The target is a PqqD family protein from Ignavibacteria; the sequence may be one domain of it.

Target sequence: MNRLNKLAVNSEGFIFDPTTGDSYTVNPTGLFIINSLREGKEIDQIAEELSKEFEETPEEISSDISDFITHLNTYNIY

Starting antibody Fv, with the heavy chain (HC) and light chain (LC) each numbered sequentially: VH: EVQLVESGGGVVQPGRSLRLSCAASGFRFSYYDMHWVRQAPGRGLEWVAVIWSGGRGTHYVDSVKGRFTISRDNSKNTLYLQMNSLRAEDTAVYFCASSTKYGLPGFAYWGQGTLVTVSS VL: DIQMTQSPSSLSASVGDRVTITCRASQSIFKVLNWYQQKPGKAPNLLIFAASRLQSGVPSRFSGSGSGTEFTLTISSLQPEDFAAYYCLQDFSYPYTFGQGTRLEIK

Predicted starting complex, target first:
Amino acid sequence: MNRLNKLAVNSEGFIFDPTTGDSYTVNPTGLFIINSLREGKEIDQIAEELSKEFEETPEEISSDISDFITHLNTYNIY
Amino acid sequence: EVQLVESGGGVVQPGRSLRLSCAASGFRFSYYDMHWVRQAPGRGLEWVAVIWSGGRGTHYVDSVKGRFTISRDNSKNTLYLQMNSLRAEDTAVYFCASSTKYGLPGFAYWGQGTLVTVSS
Amino acid sequence: DIQMTQSPSSLSASVGDRVTITCRASQSIFKVLNWYQQKPGKAPNLLIFAASRLQSGVPSRFSGSGSGTEFTLTISSLQPEDFAAYYCLQDFSYPYTFGQGTRLEIK
């Protein structure tokens, strides 16, 4: 969580980690998730908001967000 | 097991149309951005187009803008490329490729490709 | 558009050699660069993403480095199955662009 707030994130999905010098891109959904986490929203809240855009249940989306966070951990940014 | 299988390639005359399909299985298709990448015989790779997971965002390489349309049907786990006004330089093997989930770096999954030949 | 220039265009090497392939971007792409391997008649396979991160299942003899405009792919000890074409890709900005490729051949 603390490292997420240190990222440089733009509106087009570009992410720069000044601690490591690494950079990444995410699509609009990934950007929404990252920005929601930076705002302090819980996974269940994010999943409920995303369920309006996808055909999956909030429970399924919560699982996918957890997988996304695990992926961010491989970059050491969560 | 993730699989991407392209179809719809063939030999056509310049000015004609073809529609390519890419059938996806083994993953939650609706969560992935999908891309078309082509390779002319004996040549390098060229990125052609993307459609975002939500189905709204698309981008194209300049040489195909106005002629090619990328689309997807998430209920059928299928990606499409409508190719109109085909030219000889569009001759290539066309691959579909999947991003990682939520558009993280890399094309992790690729199909085997389908050949499009545009000749008189 | 961001142009990606690979060098060399082709390279002959022996099993066990250390091989280095470079890719130059026409403007900074930070670390938003992939490396792909393609064997004849096959689809490309992702080797490296984010300039230096190995894709799952890729042998540790492959490594990537660089940032900004200069990037390298290194194979520390060449194996028979590594003879293939190699491509860099920038996925920083649309349109995404590949380098022209490097053919790695048996000496």
């Amino acid at each position: 969580m603390n490292r997420l707030n240190k990222l440089a994130v733009n509106s087009e999905g570009f992410i720069f980690d000044p601690t490591t010098g690494d950079s990444y891109t995410v699509n609009p959904t990934g950007l929404f998730i990252i920005n929601s986490l930076r705002e302090g929203k819980e996974i269940d809240q994010i999943a409920e908001e995303l369920s309006k855009e996808f055909e999956e249940t909030p429970e399924e989306i919560s699982s996918d967000i957890s997988d996304f966070i695990t992926h961010l951990n491989t970059y050491n940014i969560y | 097991e993730v699989q991407l299988v392209e179809s719809g390639g063939g030999v056509v005359q310049p000015g004609r149309s073809l529609r390519l399909s890419c059938a996806a299985s083994g993953f939650r298709f609706s969560y992935y951005d999908m891309h078309w990448v082509r390779q002319a015989p004996g040549r390098g790779l060229e990125w052609v187009a993307v459609i975002w997971s939500g189905g709204r965002g698309t981008h194209y390489v300049d040489s195909v803008k106005g002629r090619f349309t990328i689309s997807r049907d998430n209920s059928k786990n299928t990606l499409y490329l409508q190719m109109n006004s085909l030219r000889a330089e569009d001759t290539a093997v066309y691959f579909c490729a999947s991003s990682t989930k939520y558009g993280l770096p890399g094309f992790a999954y690729w199909g085997q490709g389908t050949l499009v030949t545009v000749s008189s | 558009d961001i142009q990606m220039t690979q060098s060399p265009s082709s390279l002959s090497a022996s099993v066990g050699d250390r091989v280095t392939i470079t890719c130059r971007a026409s403007q900074s792409i930070f670390k938003v660069l992939n490396w792909y391997q393609q064997k004849p008649g096959k689809a490309p396979n992702l080797l490296i993403f984010a300039a230096s991160r190995l894709q799952s299942g890729v042998p540790s003899r492959f490594s990537g480095s660089g940032s900004g405009t200069e990037f390298t792919l290194t194979i520390s000890s060449l194996q028979p199955e590594d003879f293939a074409a190699y491509y860099c890709l920038q996925d920083f900005s649309y349109p995404y662009t590949f380098g022209q490729g490097t053919r790695l051949e048996i000496k």

Nobody has measured binding here: every structure and every effect described below is computed by a structure prediction model.

## Trial 1: HC Y102->F

The first variant carries one swap, HC Y102->F, in the third heavy-chain CDR. Y102 lies against the target's T29, I33, D64 and F68, and its backbone hydrogen-bonds with the backbone of the target's N27.

The swap is predicted to be harmless but no gain: the variant scores level with the running best, which stays as it is. F102 keeps all four side-chain contacts, though the backbone bond to N27 is no longer seen. HC R28 adds a salt bridge to the target's E60, and HC P105 reaches Y75. The likely reason for so small an effect is that phenylalanine keeps the aromatic ring and loses only the hydroxyl.

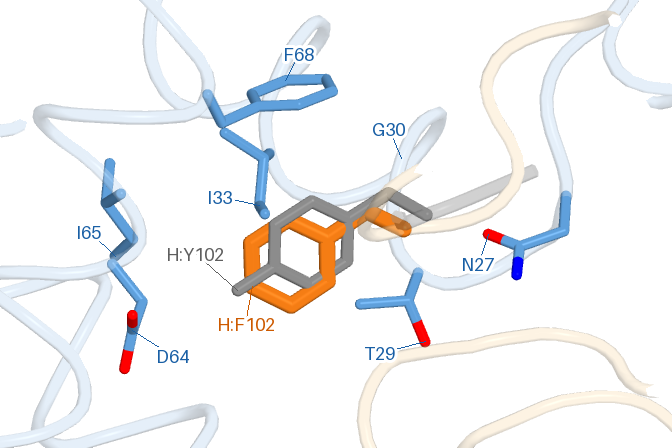
Close-up of HC Y102->F with the target's N27, T29, I33, D64 and F68 among the residues drawn; the old side chain is gray, the new one orange and the target blue. Each close-up shows one of several predicted models, with close polar atoms joined by dashes; the text goes by what most predictions agree on, which may be fewer bonds.

## Trial 2: HC Y31->V/S53->D/G54->A

Three swaps arrive together in the first two heavy-chain CDRs. Y31 rests against the target's F54, E56 and D64 and hydrogen-bonds to D64. S53 has only a marginal contact with N27, and G54 has no lasting one.

The modelled interface improves, and all three swaps are carried forward. V31 keeps only its contact with D64, while D53 hydrogen-bonds to the target's N27 and T29 and A54 rests against F54. A plausible reason is that aspartate's polar side chain suits N27 and T29, but the swaps came as a set, so none can be credited alone.

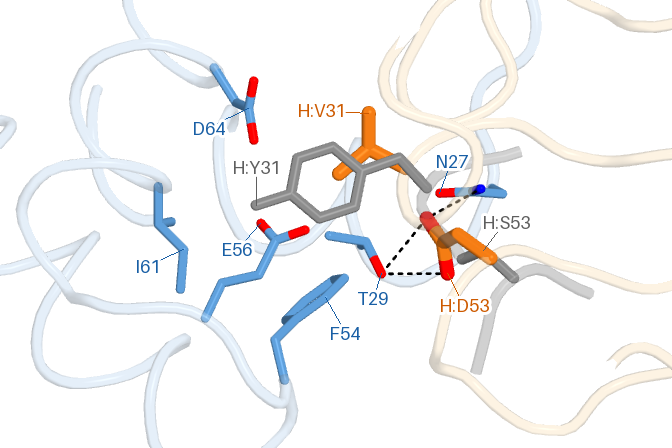
Close-up of HC Y31->V and S53->D with the target's N27, T29, F54, E56 and D64 among the residues drawn.

## Trial 3: HC D53->L, LC D91->V

This variant changes one residue on each chain. HC D53 hydrogen-bonds to the target's N27 and T29. LC D91, in the third light-chain CDR, uses its backbone to hydrogen-bond to T25.

Predicted affinity falls, and the running best stands. The model does not place either new side chain reliably, so no new contacts can be read. Leucine cannot make aspartate's side-chain hydrogen bonds, which may be part of the loss; how much belongs to D91->V is unknown.

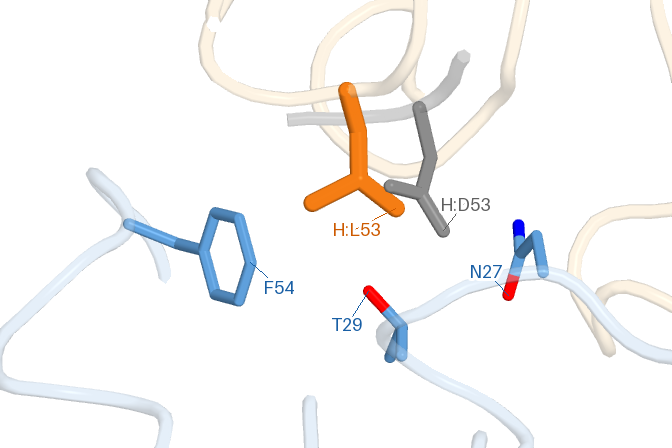
Close-up of HC D53->L with the target's N27, T29 and F54.

## Trial 4: LC A50->M

A single swap lengthens a side chain in the second light-chain CDR. A50 sits against the target's Y24.

The variant scores below the running best and is dropped. M50 still meets Y24 and adds Y75, but the surroundings shift: LC K31 loses G21, LC V32 loses S23 and HC P105 loses Y75, while LC F30 gains S23 and LC F92 gains T25. Perhaps the longer methionine crowds a spot that fits a small residue.

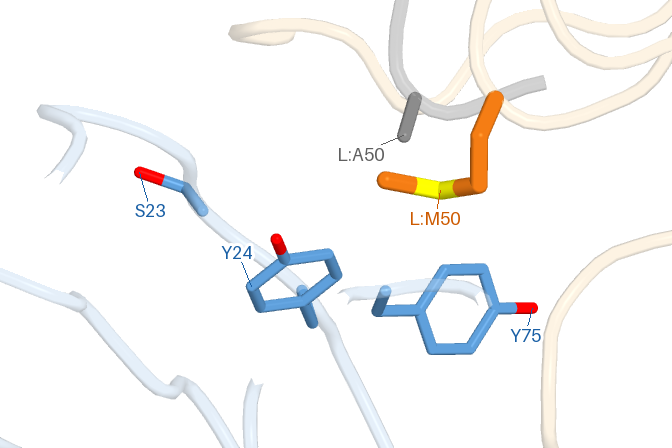
Close-up of LC A50->M with the target's S23, Y24 and Y75.

## Trial 5: HC Y102->S

Position 102 changes again, this time from tyrosine to serine. In the running best, Y102 still covers the target's T29, I33, D64 and F68 and shares the backbone bond with N27.

The swap is predicted to be strongly harmful, so Y102 stays. S102 has no dependable placement against the target. As this is the only change, the loss can be assigned to it, and the likely cause is size: serine is too small to replace the aromatic ring's contacts.

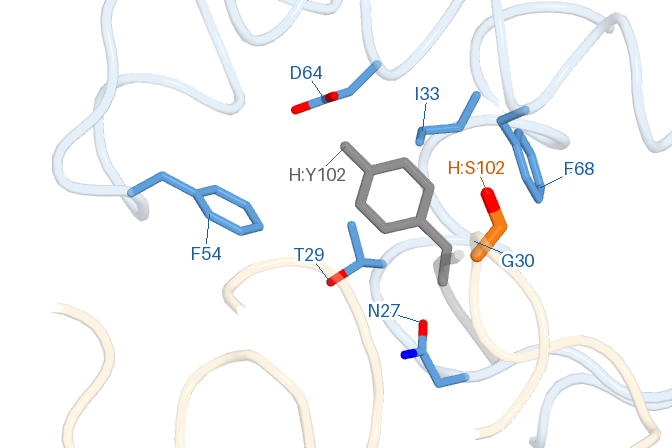
Close-up of HC Y102->S, with the variant laid onto the earlier design's pose, showing target residues including N27, T29, I33, D64 and F68.

## Trial 6: HC R28->N/V31->I/D53->L

Three heavy-chain positions change at once. R28 forms salt bridges with the target's E56 and D64 and lies along D64; V31 also touches D64; D53 hydrogen-bonds to N27 and T29.

The modelled interface deteriorates badly, and none of the swaps is kept. None of the three new side chains has a trustworthy position. One likely factor is charge, since asparagine has none and cannot form arginine's salt bridges with acidic residues. The variant does not show how the damage divides among the three.

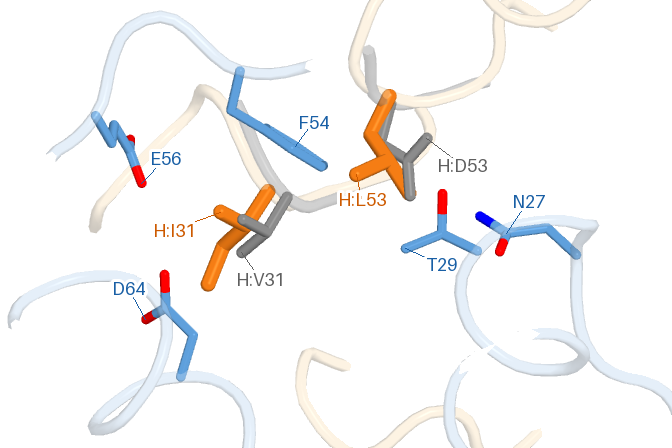
Close-up of HC D53->L and V31->I, with the variant laid onto the earlier design's pose, showing the target's N27, T29, F54, E56 and D64.

## Trial 7: HC Y102->F

The swap from the first trial returns, now on a background with V31, D53 and A54. Y102 has the same contacts as before: T29, I33, D64 and F68 through its side chain, N27 through its backbone.

This time predicted affinity rises, and F102 joins the running best. It keeps every contact of the tyrosine, including the backbone bond to N27. Nearby, HC V31 now reaches F54 and HC K101 lies against D64. The tyrosine showed no side-chain hydrogen bond to lose, which may be why the less polar ring is accepted. Why the swap helps here but was neutral earlier is not settled by the contacts; the changed background is the obvious difference.

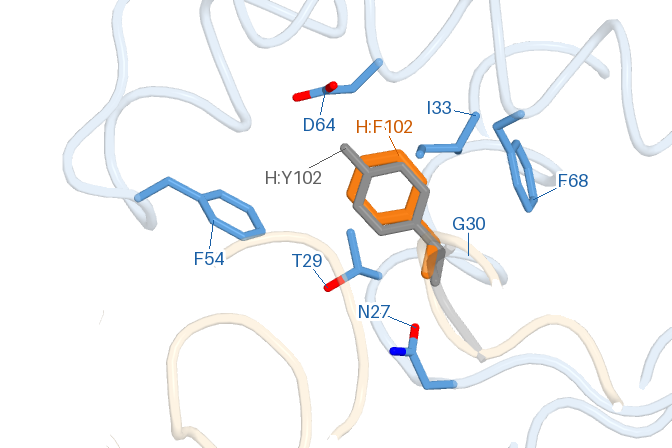
Close-up of HC Y102->F with the target's N27, T29, I33, F54, D64 and F68 among the residues drawn.

## Trial 8: HC S30->R/W52->Y

Two swaps come together, one in each of the first two heavy-chain CDRs. S30 hydrogen-bonds to the target's E56, and W52 lies against P28.

The variant scores above the running best, and both swaps are carried forward. R30 forms a salt bridge with E56 and hydrogen-bonds to the backbone of F54; Y52 touches N27 as well as P28. HC R28, meanwhile, gives up its contacts with E60. Opposite charges meeting at E56 are a likely contributor, though the pair cannot be separated.

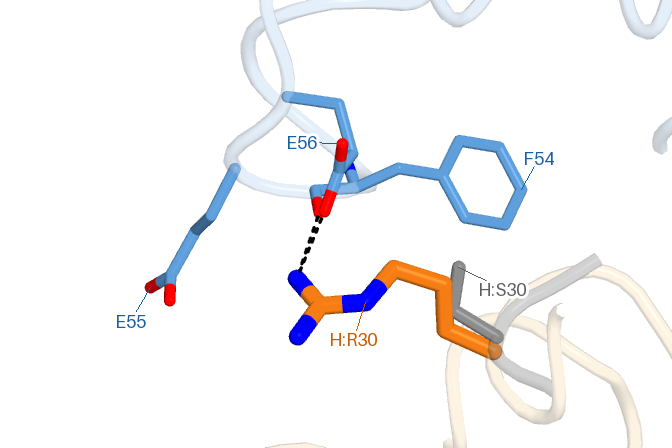
Close-up of HC S30->R with the target's F54, E55 and E56.

## Trial 9: HC K101->L

One swap replaces a charged residue in the third heavy-chain CDR with an apolar one. K101 lies against the target's D64 and D67 and forms salt bridges with both.

Despite the lost charge pairs, the swap is predicted to be helpful, and L101 enters the running best. It still touches D64 and D67 and now also covers F68 and H71; HC P105 loses Y75. The likely reason is that leucine offers F68 an apolar surface, which seems to outweigh the salt bridges.

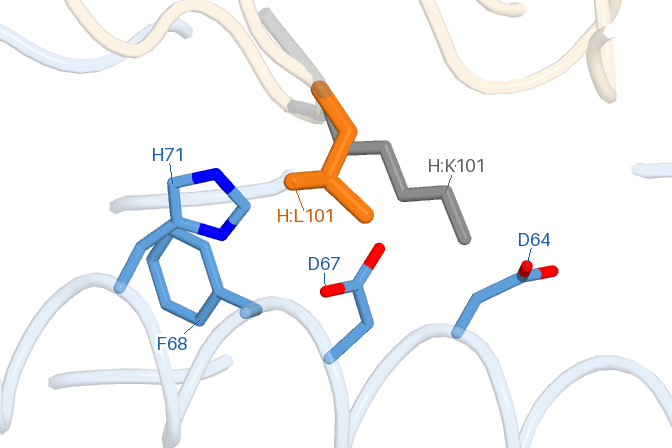
Close-up of HC K101->L with the target's D64, D67, F68 and H71.

## Trial 10: HC L101->G

The same position now loses its side chain altogether. L101 covers the target's D64, D67, F68 and H71.

Predicted affinity falls, so L101 remains. G101 has only a faint contact with F68. With no other swap involved, the simplest inference is that glycine has no side chain with which to cover this patch.

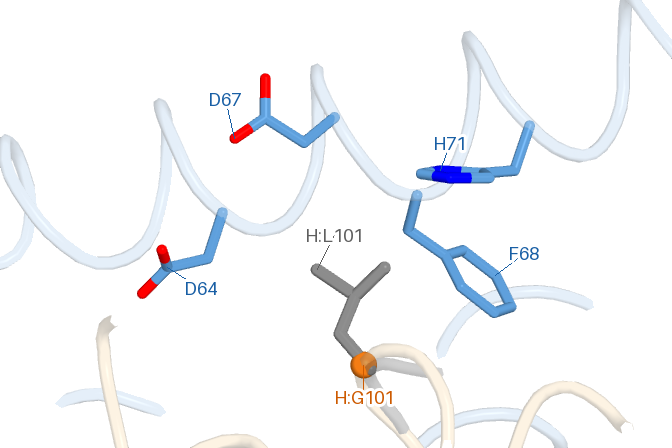
Close-up of HC L101->G with the target's D64, D67, F68 and H71.

## Trial 11: HC L104->T

Further along the same loop, L104 rests against the target's F68, H71 and Y75. The swap to threonine is the only change.

It is predicted to be harmful, and L104 is retained. T104 keeps F68 and H71 and gains a hydrogen bond to H71, but loses Y75. On the light chain, A50 loses its contact with Y24 and R53 its hydrogen bond to the same residue, while HC P105 picks up Y24 and Y75. Threonine is smaller and more polar than leucine, so it probably fills this largely aromatic spot less well.

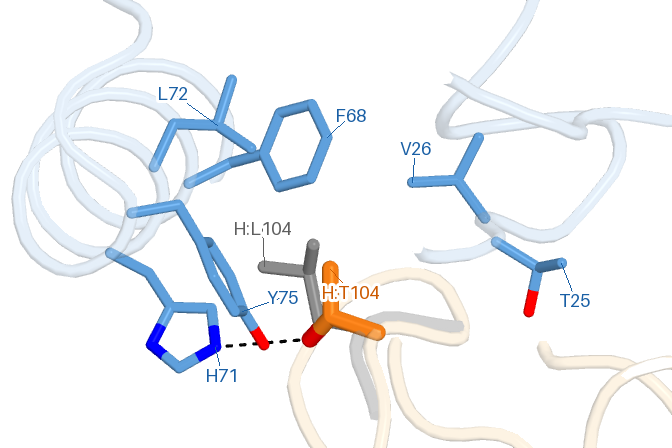
Close-up of HC L104->T with the target's F68, H71 and Y75 among the residues drawn.

## Trial 12: HC T100->I, LC V32->P

This variant changes both chains. HC T100 touches the target's H71; LC V32, in the first light-chain CDR, touches F14, S23 and T25.

The score hardly moves, and the running best stays unchanged. I100 still meets H71, but P32 keeps only F14. LC K31 trades G21 for contacts with D22 and S23, and HC L101 loses H71. Small gains and losses may cancel, though the contacts cannot show that either swap is neutral alone.

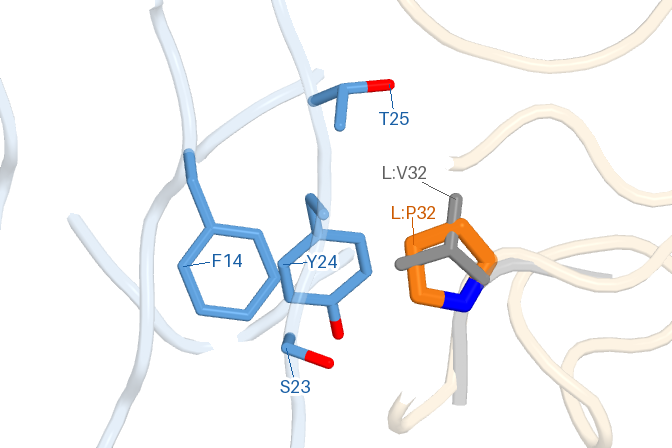
Close-up of LC V32->P with the target's F14, S23, Y24 and T25.

## Trial 13: HC V31->H/G103->Y

Two heavy-chain residues become larger. V31 sits against the target's F54 and D64, while G103 only grazes T25, V26 and N27.

The modelled interface deteriorates sharply, and neither swap is kept. Yet the new residues look busy: H31 hydrogen-bonds to E56 and D64, and Y103 reaches N27, T29, G30, I33 and F68 and forms a backbone bond with N27. Other contacts disappear, including HC R28 with D64, HC T100 with H71 and HC L101 with F68. These losses hint that bulky tyrosine disturbs its neighbours, but the contacts do not fully explain so large a drop.

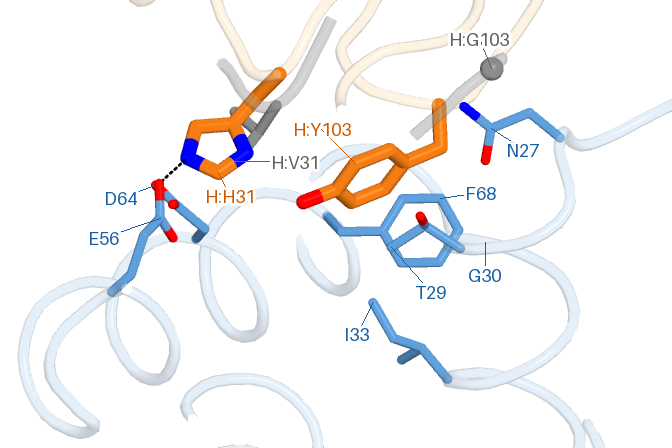
Close-up of HC G103->Y and V31->H with the target's N27, T29, I33, E56, D64 and F68 among the residues drawn.

## Trial 14: HC Y52->R/L101->A/F102->Y

Three swaps combine here. Y52 lies against the target's N27 and P28; L101 covers D64, D67, F68 and H71; F102 touches T29, I33, F54, D64 and F68 and shares the backbone bond with N27.

The variant scores far below the running best, which is left intact. R52 keeps both of its predecessor's contacts, and Y102 even adds a hydrogen bond to the backbone of D64, but A101 has only a slight contact with H71. Alanine's small size is a reasonable suspect, though the other two swaps may share the blame.

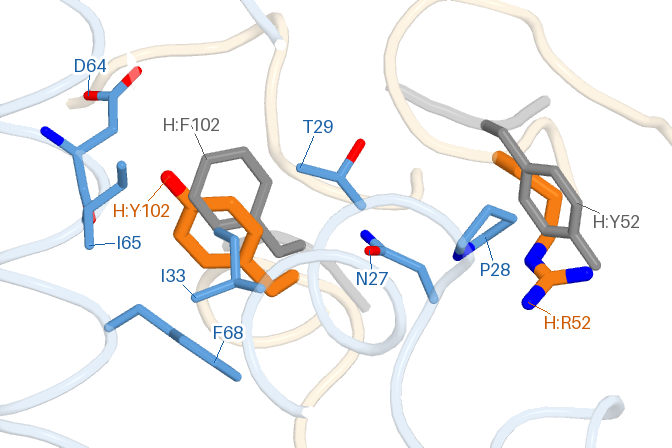
Close-up of HC F102->Y and Y52->R with the target's N27, P28, T29, I33, D64 and F68 among the residues drawn.

## Trial 15: HC L101->Q/L104->V

The last variant alters both leucines of the third heavy-chain CDR. L101 covers the target's D64, D67, F68 and H71; L104 covers F68, H71 and Y75.

Predicted affinity falls steeply, and both leucines stay. Q101 keeps D67 and F68 but loses D64 and H71, while V104 retains all three of its contacts. LC A50 and R53 again lose their contacts with Y24. Glutamine's polar end is probably a poor match for F68, but the pair leaves the shares of blame open.

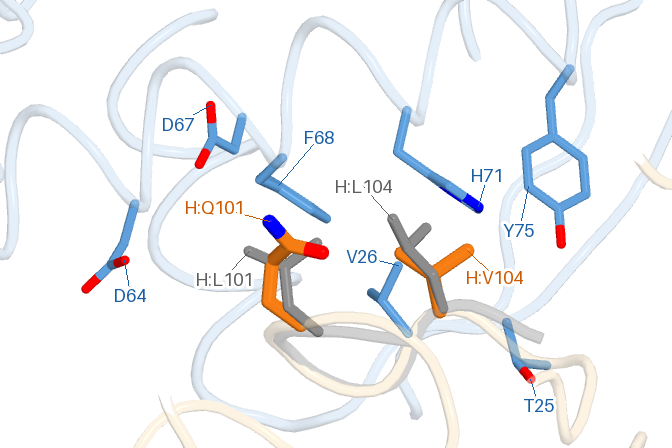
Close-up of HC L104->V and L101->Q with the target's D64, D67, F68, H71 and Y75 among the residues drawn.

## The final design

The overall best is the variant from trial 9. It differs from the start by HC S30->R, Y31->V, W52->Y, S53->D, G54->A, K101->L and Y102->F, with the light chain unchanged, and its predicted affinity is far above the starting design's.

Final design: VH: EVQLVESGGGVVQPGRSLRLSCAASGFRFRVYDMHWVRQAPGRGLEWVAVIYDAGRGTHYVDSVKGRFTISRDNSKNTLYLQMNSLRAEDTAVYFCASSTLFGLPGFAYWGQGTLVTVSS VL: DIQMTQSPSSLSASVGDRVTITCRASQSIFKVLNWYQQKPGKAPNLLIFAASRLQSGVPSRFSGSGSGTEFTLTISSLQPEDFAAYYCLQDFSYPYTFGQGTRLEIK

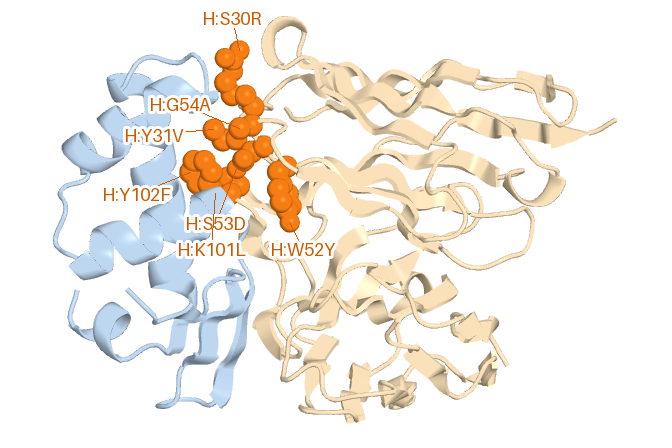
The whole final complex, with the target pale blue, the binder pale orange and the side chains that differ from the start shown as orange spheres.

## What this target wants from a binder

The predictions favor an apolar third heavy-chain CDR against the target's helices. Position 102 needs an aromatic ring over T29, I33, D64 and F68: phenylalanine ranges from neutral to helpful, while serine is strongly harmful. Position 101 favors leucine over lysine or glycine; alanine and glutamine appear only in losing combinations. Position 104 favors leucine over threonine, and valine there is untested alone. Glycine at 103 is the safer choice, since tyrosine appears only in a variant that fares much worse.

Around the acidic E56 and D64, arginine at HC 28 and 30 makes sensible charge pairs, though neither has been isolated. Aspartate at HC 53 suits N27 and T29; leucine there features in two losing variants, never alone. Valine at 31, tyrosine at 52 and alanine at 54 came in with winning sets, so their separate worth is unknown.

On the light chain, a small residue at 50 is favored over methionine. K31 and R53 pair with D22, and F30 and F92 meet F14, but none of these four was varied, so their importance is inferred from contacts alone.

What to avoid is small or polar replacements at the apolar centre, and bulk where a small residue fits. Nor should contacts simply be counted: lysine's salt bridges at 101 give way to leucine, and the many new contacts of Y103 accompany a steep predicted loss.